# Substitutions in a nanobody against a nuclear transport factor 2 family protein

The target is a nuclear transport factor 2 family protein from Cyanophyceae: MEAAINAHDIDAFVNCFANDFVGEQPVHPKRNVTGAEQVRKNWTGIFAQVPDLQAKLVAHTIAGDMGWSEWHWQGKHINSTEFNMRGVVVVGLRENTIAWARLYMEPVQSGSNAIL

The starting nanobody, numbered sequentially along its chain: QVQLVETGGGLVQPGGSLRLSCTASGFTLSGYNMNWVRQAPGKGLEWLSGIMRVFGEIYYADSVKGRFTISRDNAKNTLYLQMNSLQPDDTAVYFCAKGYYYRDSSGRYRISADYWGQGTQVTVSS

Predicted starting complex, target first:
Amino acid sequence: MEAAINAHDIDAFVNCFANDFVGEQPVHPKRNVTGAEQVRKNWTGIFAQVPDLQAKLVAHTIAGDMGWSEWHWQGKHINSTEFNMRGVVVVGLRENTIAWARLYMEPVQSGSNAIL
Amino acid sequence: QVQLVETGGGLVQPGGSLRLSCTASGFTLSGYNMNWVRQAPGKGLEWLSGIMRVFGEIYYADSVKGRFTISRDNAKNTLYLQMNSLQPDDTAVYFCAKGYYYRDSSGRYRISADYWGQGTQVTVSS
């Protein structure tokens, strides 16, 4: 998956997902995704808007049919703004594909109101 | 067009080593489950090792665990199999395969692949 994103290979990336994939963003529920074709549409748009996008798989683990992964996605939007995302993606695996995901990916903020 | 081309086979003495290469064209190798499989003379296919597409997880059959190492070079779009401590019963045609492995009801590893290479011969003999 990491290498498919870094190659901007939409077919290789979408091939990681089940056809009946269900994606959630629990903090942003209006961004929910159903089906691998919606993943294709969304990421075709991301590759077009962030043509230098690079992804780093920072850490991961697998326990049974579930995977936990930490990501850093970075690049520059065609409108010259920063694209800088960090977070966690939890996945459910079926037959070596992603059947569902919960995404907790957020923009890295330049402000400094620390809470902890 | 999808192609898989294996190289690096040959004749080796018992206890020797070989490194097999599989160069992929027509697709990004790291976006798919990739496997090494062998077929000894007069025998069926034996799944050996695989790299999974989601996180790059690596698995081995018990028969080769500790002796064989699968790896990939994404920049070269190439899959590798490092084979150490080779013995005469490792003699087979070795294939690179694009597909998935599963365990059957007897617990034996099987493979379902949509693309195969032509294979490369490995012969282990004195």

Every structure and outcome here is a prediction drawn from a modeled interface, not a measurement.

## E57A

Problem: What happens when the binder's Glu57, in CDR2, is trimmed to alanine?

Solution: E57A ranks lower, so the parent sequence stays. Glu57 rests against target Ile62, whereas the alanine variant cannot be placed with confidence. A lone methyl group may offer this surface too little.

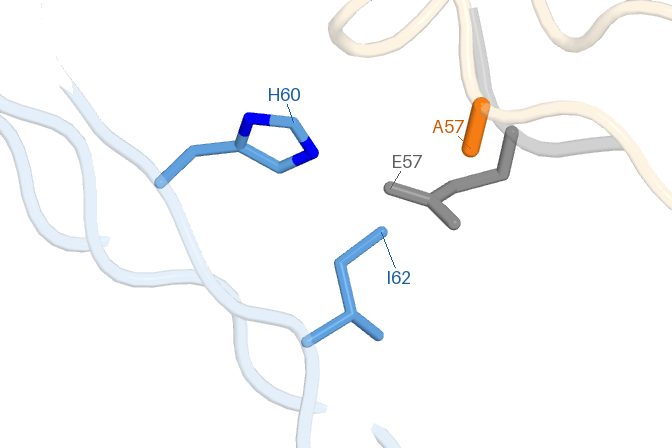
E57A beside target His60 and Ile62, with the old side chain gray, the new one orange and target residues blue. Each close-up shows one of several predicted models, with close polar atoms joined by dashes; only those that persist from model to model count as bonds in the text.

## R53K

Problem: How does lysine compare with arginine at binder position 53, in CDR2?

Solution: R53K comes out far ahead in the prediction and becomes the parent sequence. Both residues hydrogen-bond to the backbones of target Met1 and Asn15 and touch Cys16. Lysine gives up the bond to the Asn96 backbone and the packing against Asn15, but gains packing and a hydrogen bond with target Thr97. With the charge unchanged, its slimmer tip probably fits better.

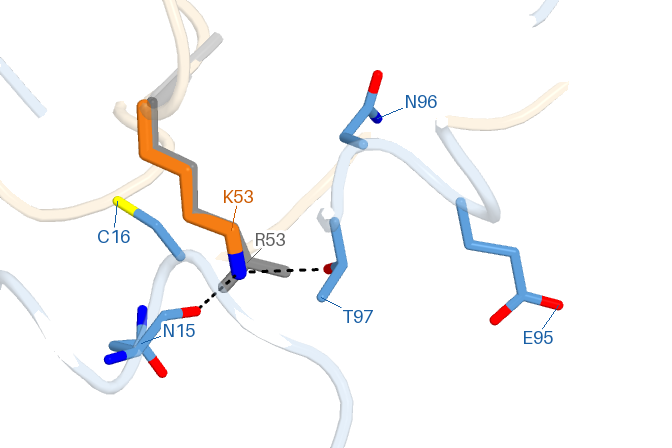
R53K among target Asn15, Cys16, Glu95, Asn96 and Thr97.

## R110Y

Problem: Does it matter if the binder's Arg110, in CDR3, becomes tyrosine?

Solution: R110Y ranks about the same and is not kept. Neither side chain makes lasting contact with the target, which likely explains the indifference.

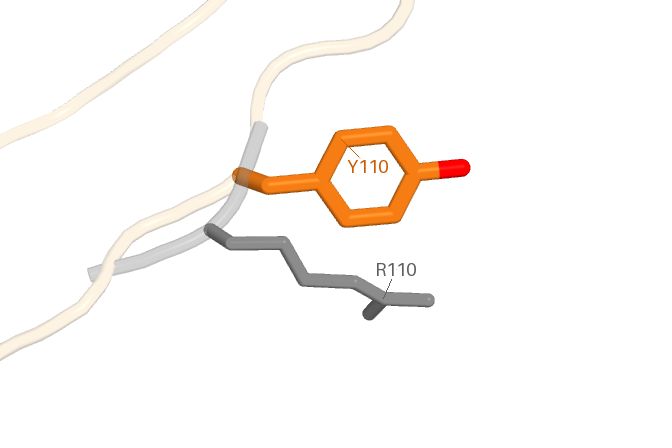
R110Y, with no target residue near enough to draw.

## K53W

Problem: What does tryptophan do in place of the binder's Lys53?

Solution: K53W falls far behind in the prediction and is dropped. No reliable pose emerges. A rigid double ring probably cannot follow lysine's path alongside target Cys16 to bond with Thr97.

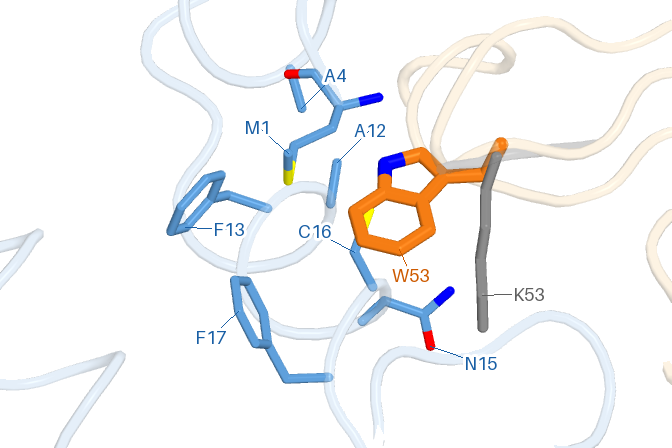
K53W laid onto the earlier pose, with target Met1, Ala4, Ala12, Phe13, Asn15, Cys16 and Phe17.

## G31D

Problem: How does the binder fare with aspartate for Gly31, in CDR1?

Solution: G31D ranks far lower, and glycine stays. Gly31 just brushes target Ala12 and Asn15, while the variant's placement is uncertain. Aspartate may crowd this helical surface or be repelled by target Asp9.

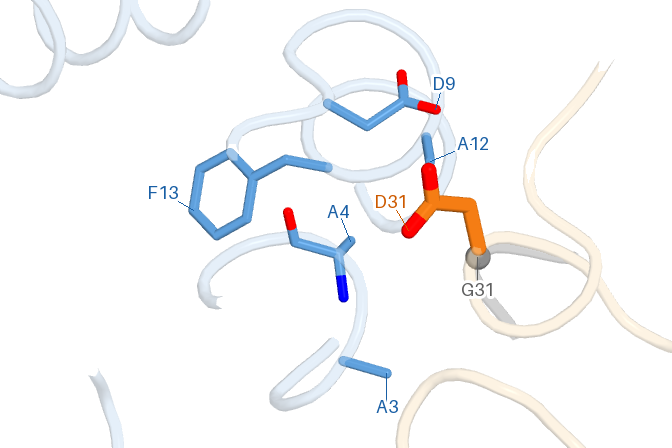
G31D laid onto the earlier pose, near target Ala3, Ala4, Asp9, Ala12 and Phe13.

## F55Q

Problem: What follows when glutamine replaces the binder's Phe55, in CDR2?

Solution: The prediction puts F55Q far behind, so it is discarded. Phe55 lies against a largely nonpolar patch on the target's strands, formed by Leu57, His60, Ile62, Ser69 and Val91. Glutamine yields no dependable pose, plausibly because a polar amide covers that patch poorly.

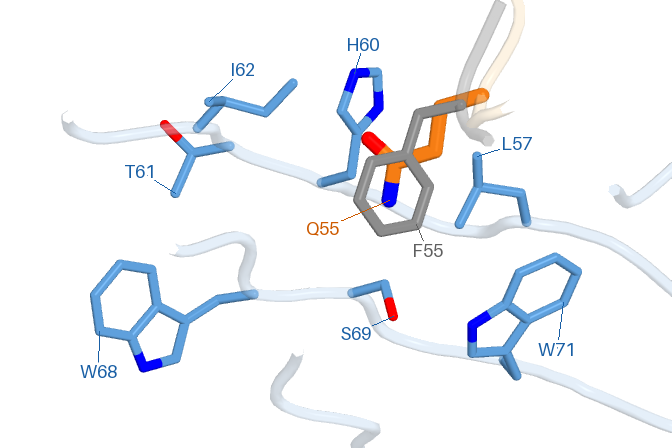
F55Q laid onto the earlier pose, facing target Leu57, His60, Ile62, Ser69 and Trp71.

## T28S

Problem: What changes if the binder's Thr28, in CDR1, loses its methyl group to become serine?

Solution: T28S finishes roughly level with the parent sequence, which stands. Thr28 packs against and hydrogen-bonds to target Asp9, which serine only grazes. Meanwhile, binder Tyr100 gains contact with target Asn96. Either the changes offset each other or the Asp9 bond contributes little.

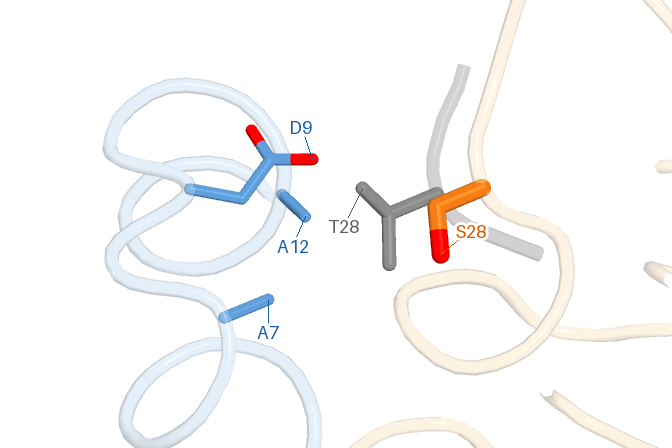
T28S near target Ala7, Asp9 and Ala12.

## K53G

Problem: What if the binder's Lys53 is reduced to glycine?

Solution: K53G ranks far lower and is set aside. The complex has no trustworthy pose. Glycine could in principle keep the backbone bond to target Met1, so the loss points to lysine's side-chain contacts, or to added flexibility in the loop.

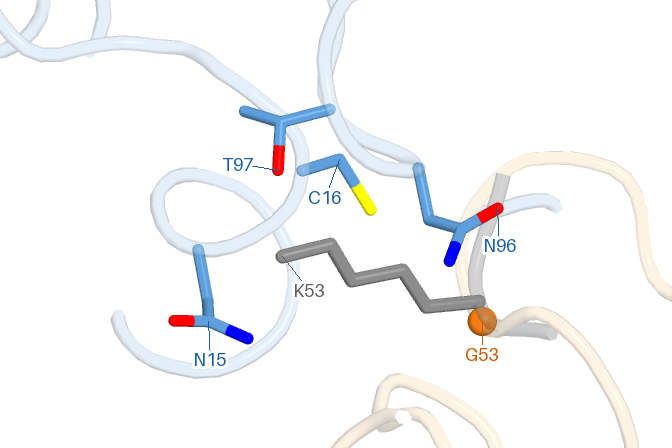
K53G laid onto the earlier pose, with target Asn15, Cys16, Asn96 and Thr97.

## S30Y+V54F

Problem: How does the binder respond to tyrosine at 30, in CDR1, together with phenylalanine at 54, in CDR2?

Solution: S30Y+V54F comes out far behind, and neither substitution is kept. Where Ser30 hardly reaches the target, Tyr30 meets Ala3 and Ala4 and hydrogen-bonds to Asp9. Phe54 retains valine's contacts with target Met1, Leu93 and Ile98, adding Cys16, Asn96 and Thr97.

However, binder Lys53 loses its hold on Thr97, and binder Met52 leaves Asn96 as Tyr100 arrives there. The rings may displace more valuable contacts than they add, though neither can be blamed alone.

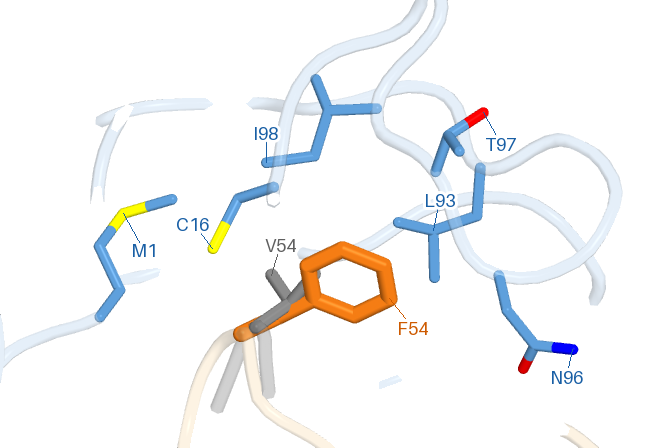
V54F among target Met1, Cys16, Leu93, Asn96, Thr97 and Ile98.

## K53H

Problem: How does histidine perform in place of the binder's Lys53?

Solution: K53H ranks far below the parent sequence, so lysine remains. The variant's binding position is unresolved. Shorter and mostly uncharged, histidine probably cannot reproduce lysine's bonds to target Asn15 and Thr97.

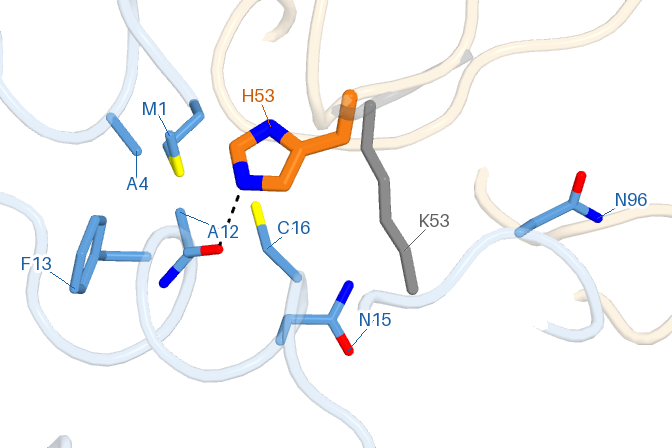
K53H with target Met1, Ala4, Ala12, Phe13, Asn15, Cys16 and Asn96.

## S30I

Problem: What is the effect of isoleucine at the binder's Ser30?

Solution: S30I ranks higher and is carried forward. Serine only skims target Met1, Ala3 and Ala4, whereas isoleucine settles against Ala3, Ala4 and Ala12. Binder Tyr100 also picks up target Asn96. The helical alanines present methyl groups, which likely suit a hydrocarbon side chain better than a hydroxyl.

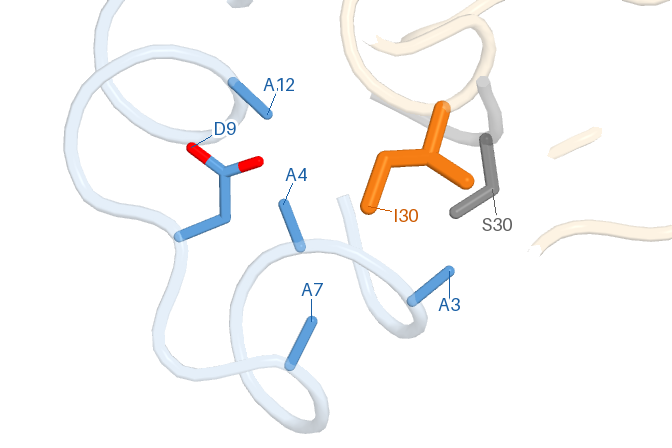
S30I beside target Ala3, Ala4, Ala7, Asp9 and Ala12.

## F55N

Problem: Where does the binder rank with asparagine instead of Phe55?

Solution: F55N lands far behind in the prediction and is not retained. The ring's packing across the target's strands gives way to an uncertain pose. As with glutamine, the result suggests that this patch needs a broad hydrophobic partner.

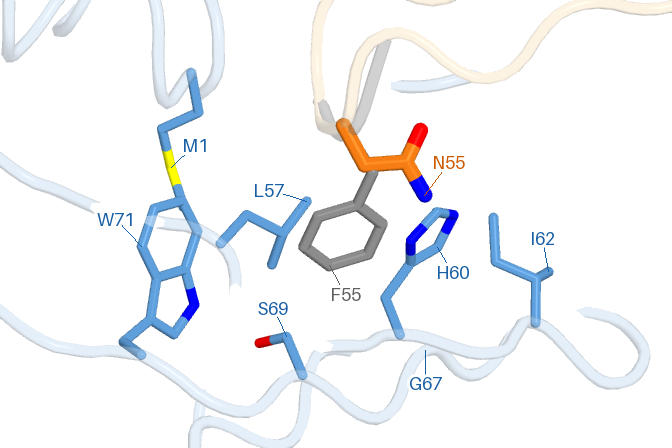
F55N laid onto the earlier pose, near target Met1, Leu57, His60, Ile62, Gly67, Ser69 and Trp71.

## N33D+Y101A

Problem: What comes of pairing aspartate at binder position 33, in CDR1, with alanine at 101, in CDR3?

Solution: N33D+Y101A comes out ahead, and both substitutions join the parent sequence. Asn33 sits at the fringe of target Glu95 and Asn96, while Asp33 packs against Asn96 and hydrogen-bonds to it. Tyr101 only grazes Asn96, and Ala101 has no stable contact. A carboxylate is a good hydrogen-bond acceptor, but removing the tyrosine may also help, and this trial cannot separate the two.

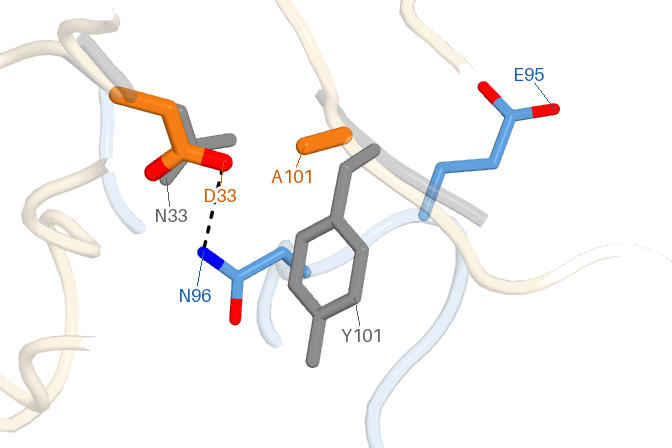
N33D+Y101A with target Glu95 and Asn96.

## G31F

Problem: What does phenylalanine do at the binder's Gly31?

Solution: G31F ranks lower and is left out. In the parent sequence, the Gly31 backbone now hydrogen-bonds to target Asn15. Phenylalanine trades that bond for packing against target Ala3, Ala4, Ala7, Asp9 and Ala12. Its binder neighbors lose out: Thr28 no longer bonds to Asp9, Ile30 leaves Ala4, and Tyr32 leaves Asn15. The ring seems to push CDR1 out of place.

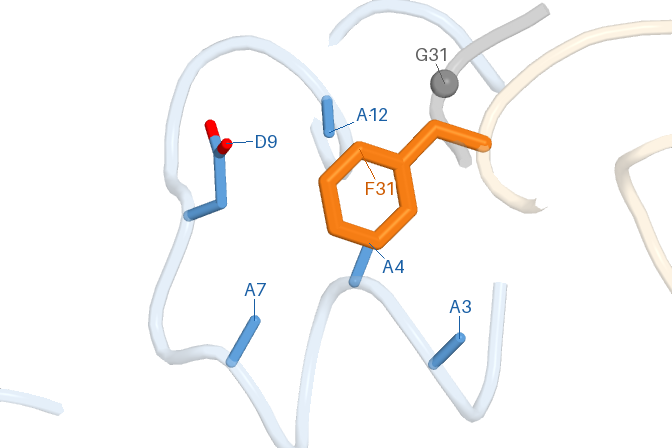
G31F against target Ala3, Ala4, Ala7, Asp9 and Ala12.

## E57Y

Problem: How does tyrosine compare with the binder's Glu57?

Solution: E57Y is about even in the prediction, so glutamate stays. Glu57 by now touches target His60 and Ile62 and hydrogen-bonds to His60. Tyrosine keeps only the packing. Binder Met52 gains target Ile62 and binder Phe55 gains Met1 and Gly67, while binder Asp33 loses its packing with Asn96 and binder Val54 its backbone bond to Met1. These shifts may cancel.

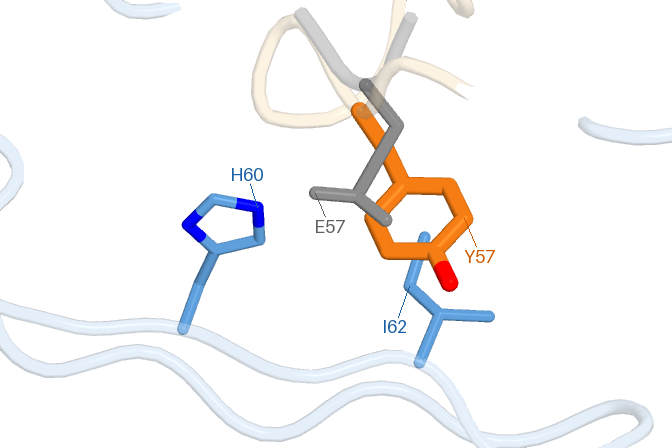
E57Y beside target His60 and Ile62.

## K53V

Problem: What happens with valine in place of the binder's Lys53?

Solution: K53V ranks far lower, leaving the parent sequence unchanged. The nanobody takes a different pose, with Val53 faintly touching target Arg31 and Asn42 instead of engaging Met1, Asn15, Cys16 and Thr97. A short nonpolar branch apparently cannot anchor the loop as lysine does.

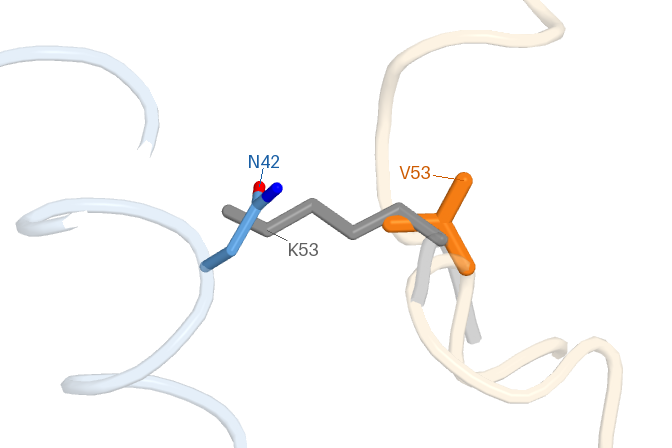
K53V near target Asn42, with the old binder laid onto the new pose.

## I30L+G31Y

Problem: How do leucine at 30 and tyrosine at 31 work together in the binder's CDR1?

Solution: I30L+G31Y comes out far behind and is dropped. Leu30 keeps target Ala3 but loses Ala4. Tyr31 covers Ala3, Ala4 and Ala12 without glycine's bond to Asn15. Binder Thr28 also loses its bond to target Asp9, and binder Lys53 its packing against Cys16 and Thr97. Crowding at 31 would fit the other substitutions there, though leucine may share responsibility.

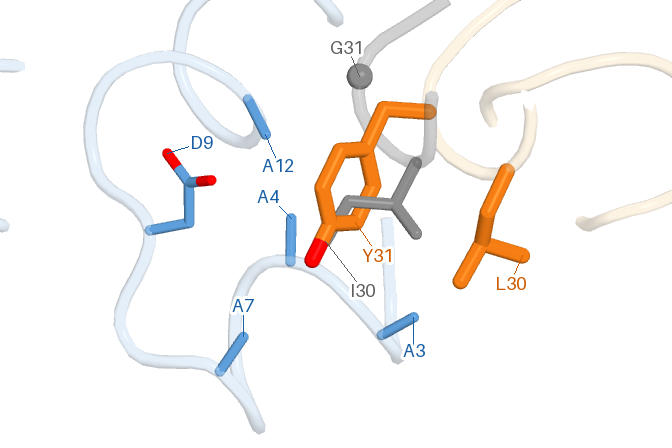
I30L+G31Y with target Ala3, Ala4, Ala7, Asp9 and Ala12.

## E57S

Problem: What if the binder's Glu57 is shortened to serine?

Solution: E57S leaves the ranking essentially unchanged and is not adopted. Serine hydrogen-bonds to target His60 without glutamate's packing against His60 and Ile62, and binder Phe55 gains target Gly67. Neither length nor negative charge appears essential here.

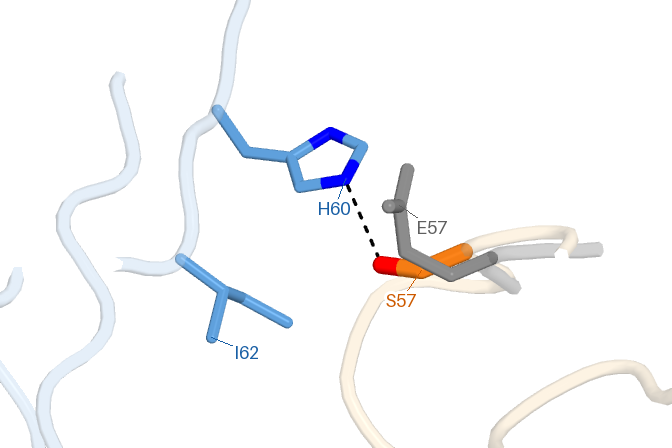
E57S beside target His60 and Ile62.

## R53K+S30I+N33D+Y101A

The best design overall carries these four substitutions and ranks far higher than the start, with a confidently predicted interface.

Its sequence: QVQLVETGGGLVQPGGSLRLSCTASGFTLIGYDMNWVRQAPGKGLEWLSGIMKVFGEIYYADSVKGRFTISRDNAKNTLYLQMNSLQPDDTAVYFCAKGYAYRDSSGRYRISADYWGQGTQVTVSS

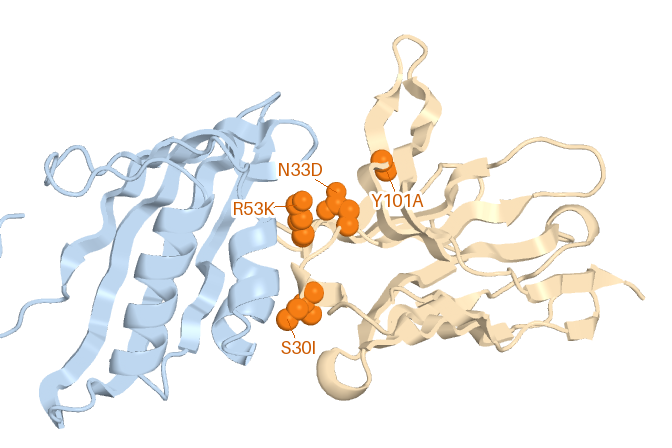
The final complex, with the target pale blue, the binder pale orange and side chains that differ from the start as orange spheres.

## What this target wants from a binder

The predictions favor an interface anchored by CDR2. Binder position 53 calls for lysine, whose slender chain and amine apparently suit target Asn15, Cys16 and Thr97. Arginine, tryptophan, glycine, histidine and valine all rank far lower. Position 55 favors a hydrophobic ring over a polar amide on the target's strands, with binder Val54 alongside against target Leu93 and Ile98.

In CDR1, the predictions favor isoleucine at 30 against the target's alanines, and glycine at 31, where the backbone approaches target Asn15. Aspartate at 33 bonds to target Asn96, although its benefit is seen only together with alanine at 101.

Other binder positions are more forgiving. Position 28 accepts serine, and 110 accepts tyrosine. At 57, glutamate, tyrosine and serine all reach target His60 and rank alike, while alanine ranks lower in the starting design.

The changes to avoid are replacing Lys53, making 55 polar, adding bulk or negative charge at 31, and placing aromatic rings at 30 and 54 together. In these models, a larger side chain that gains contacts while its neighbors lose theirs tends to come out behind.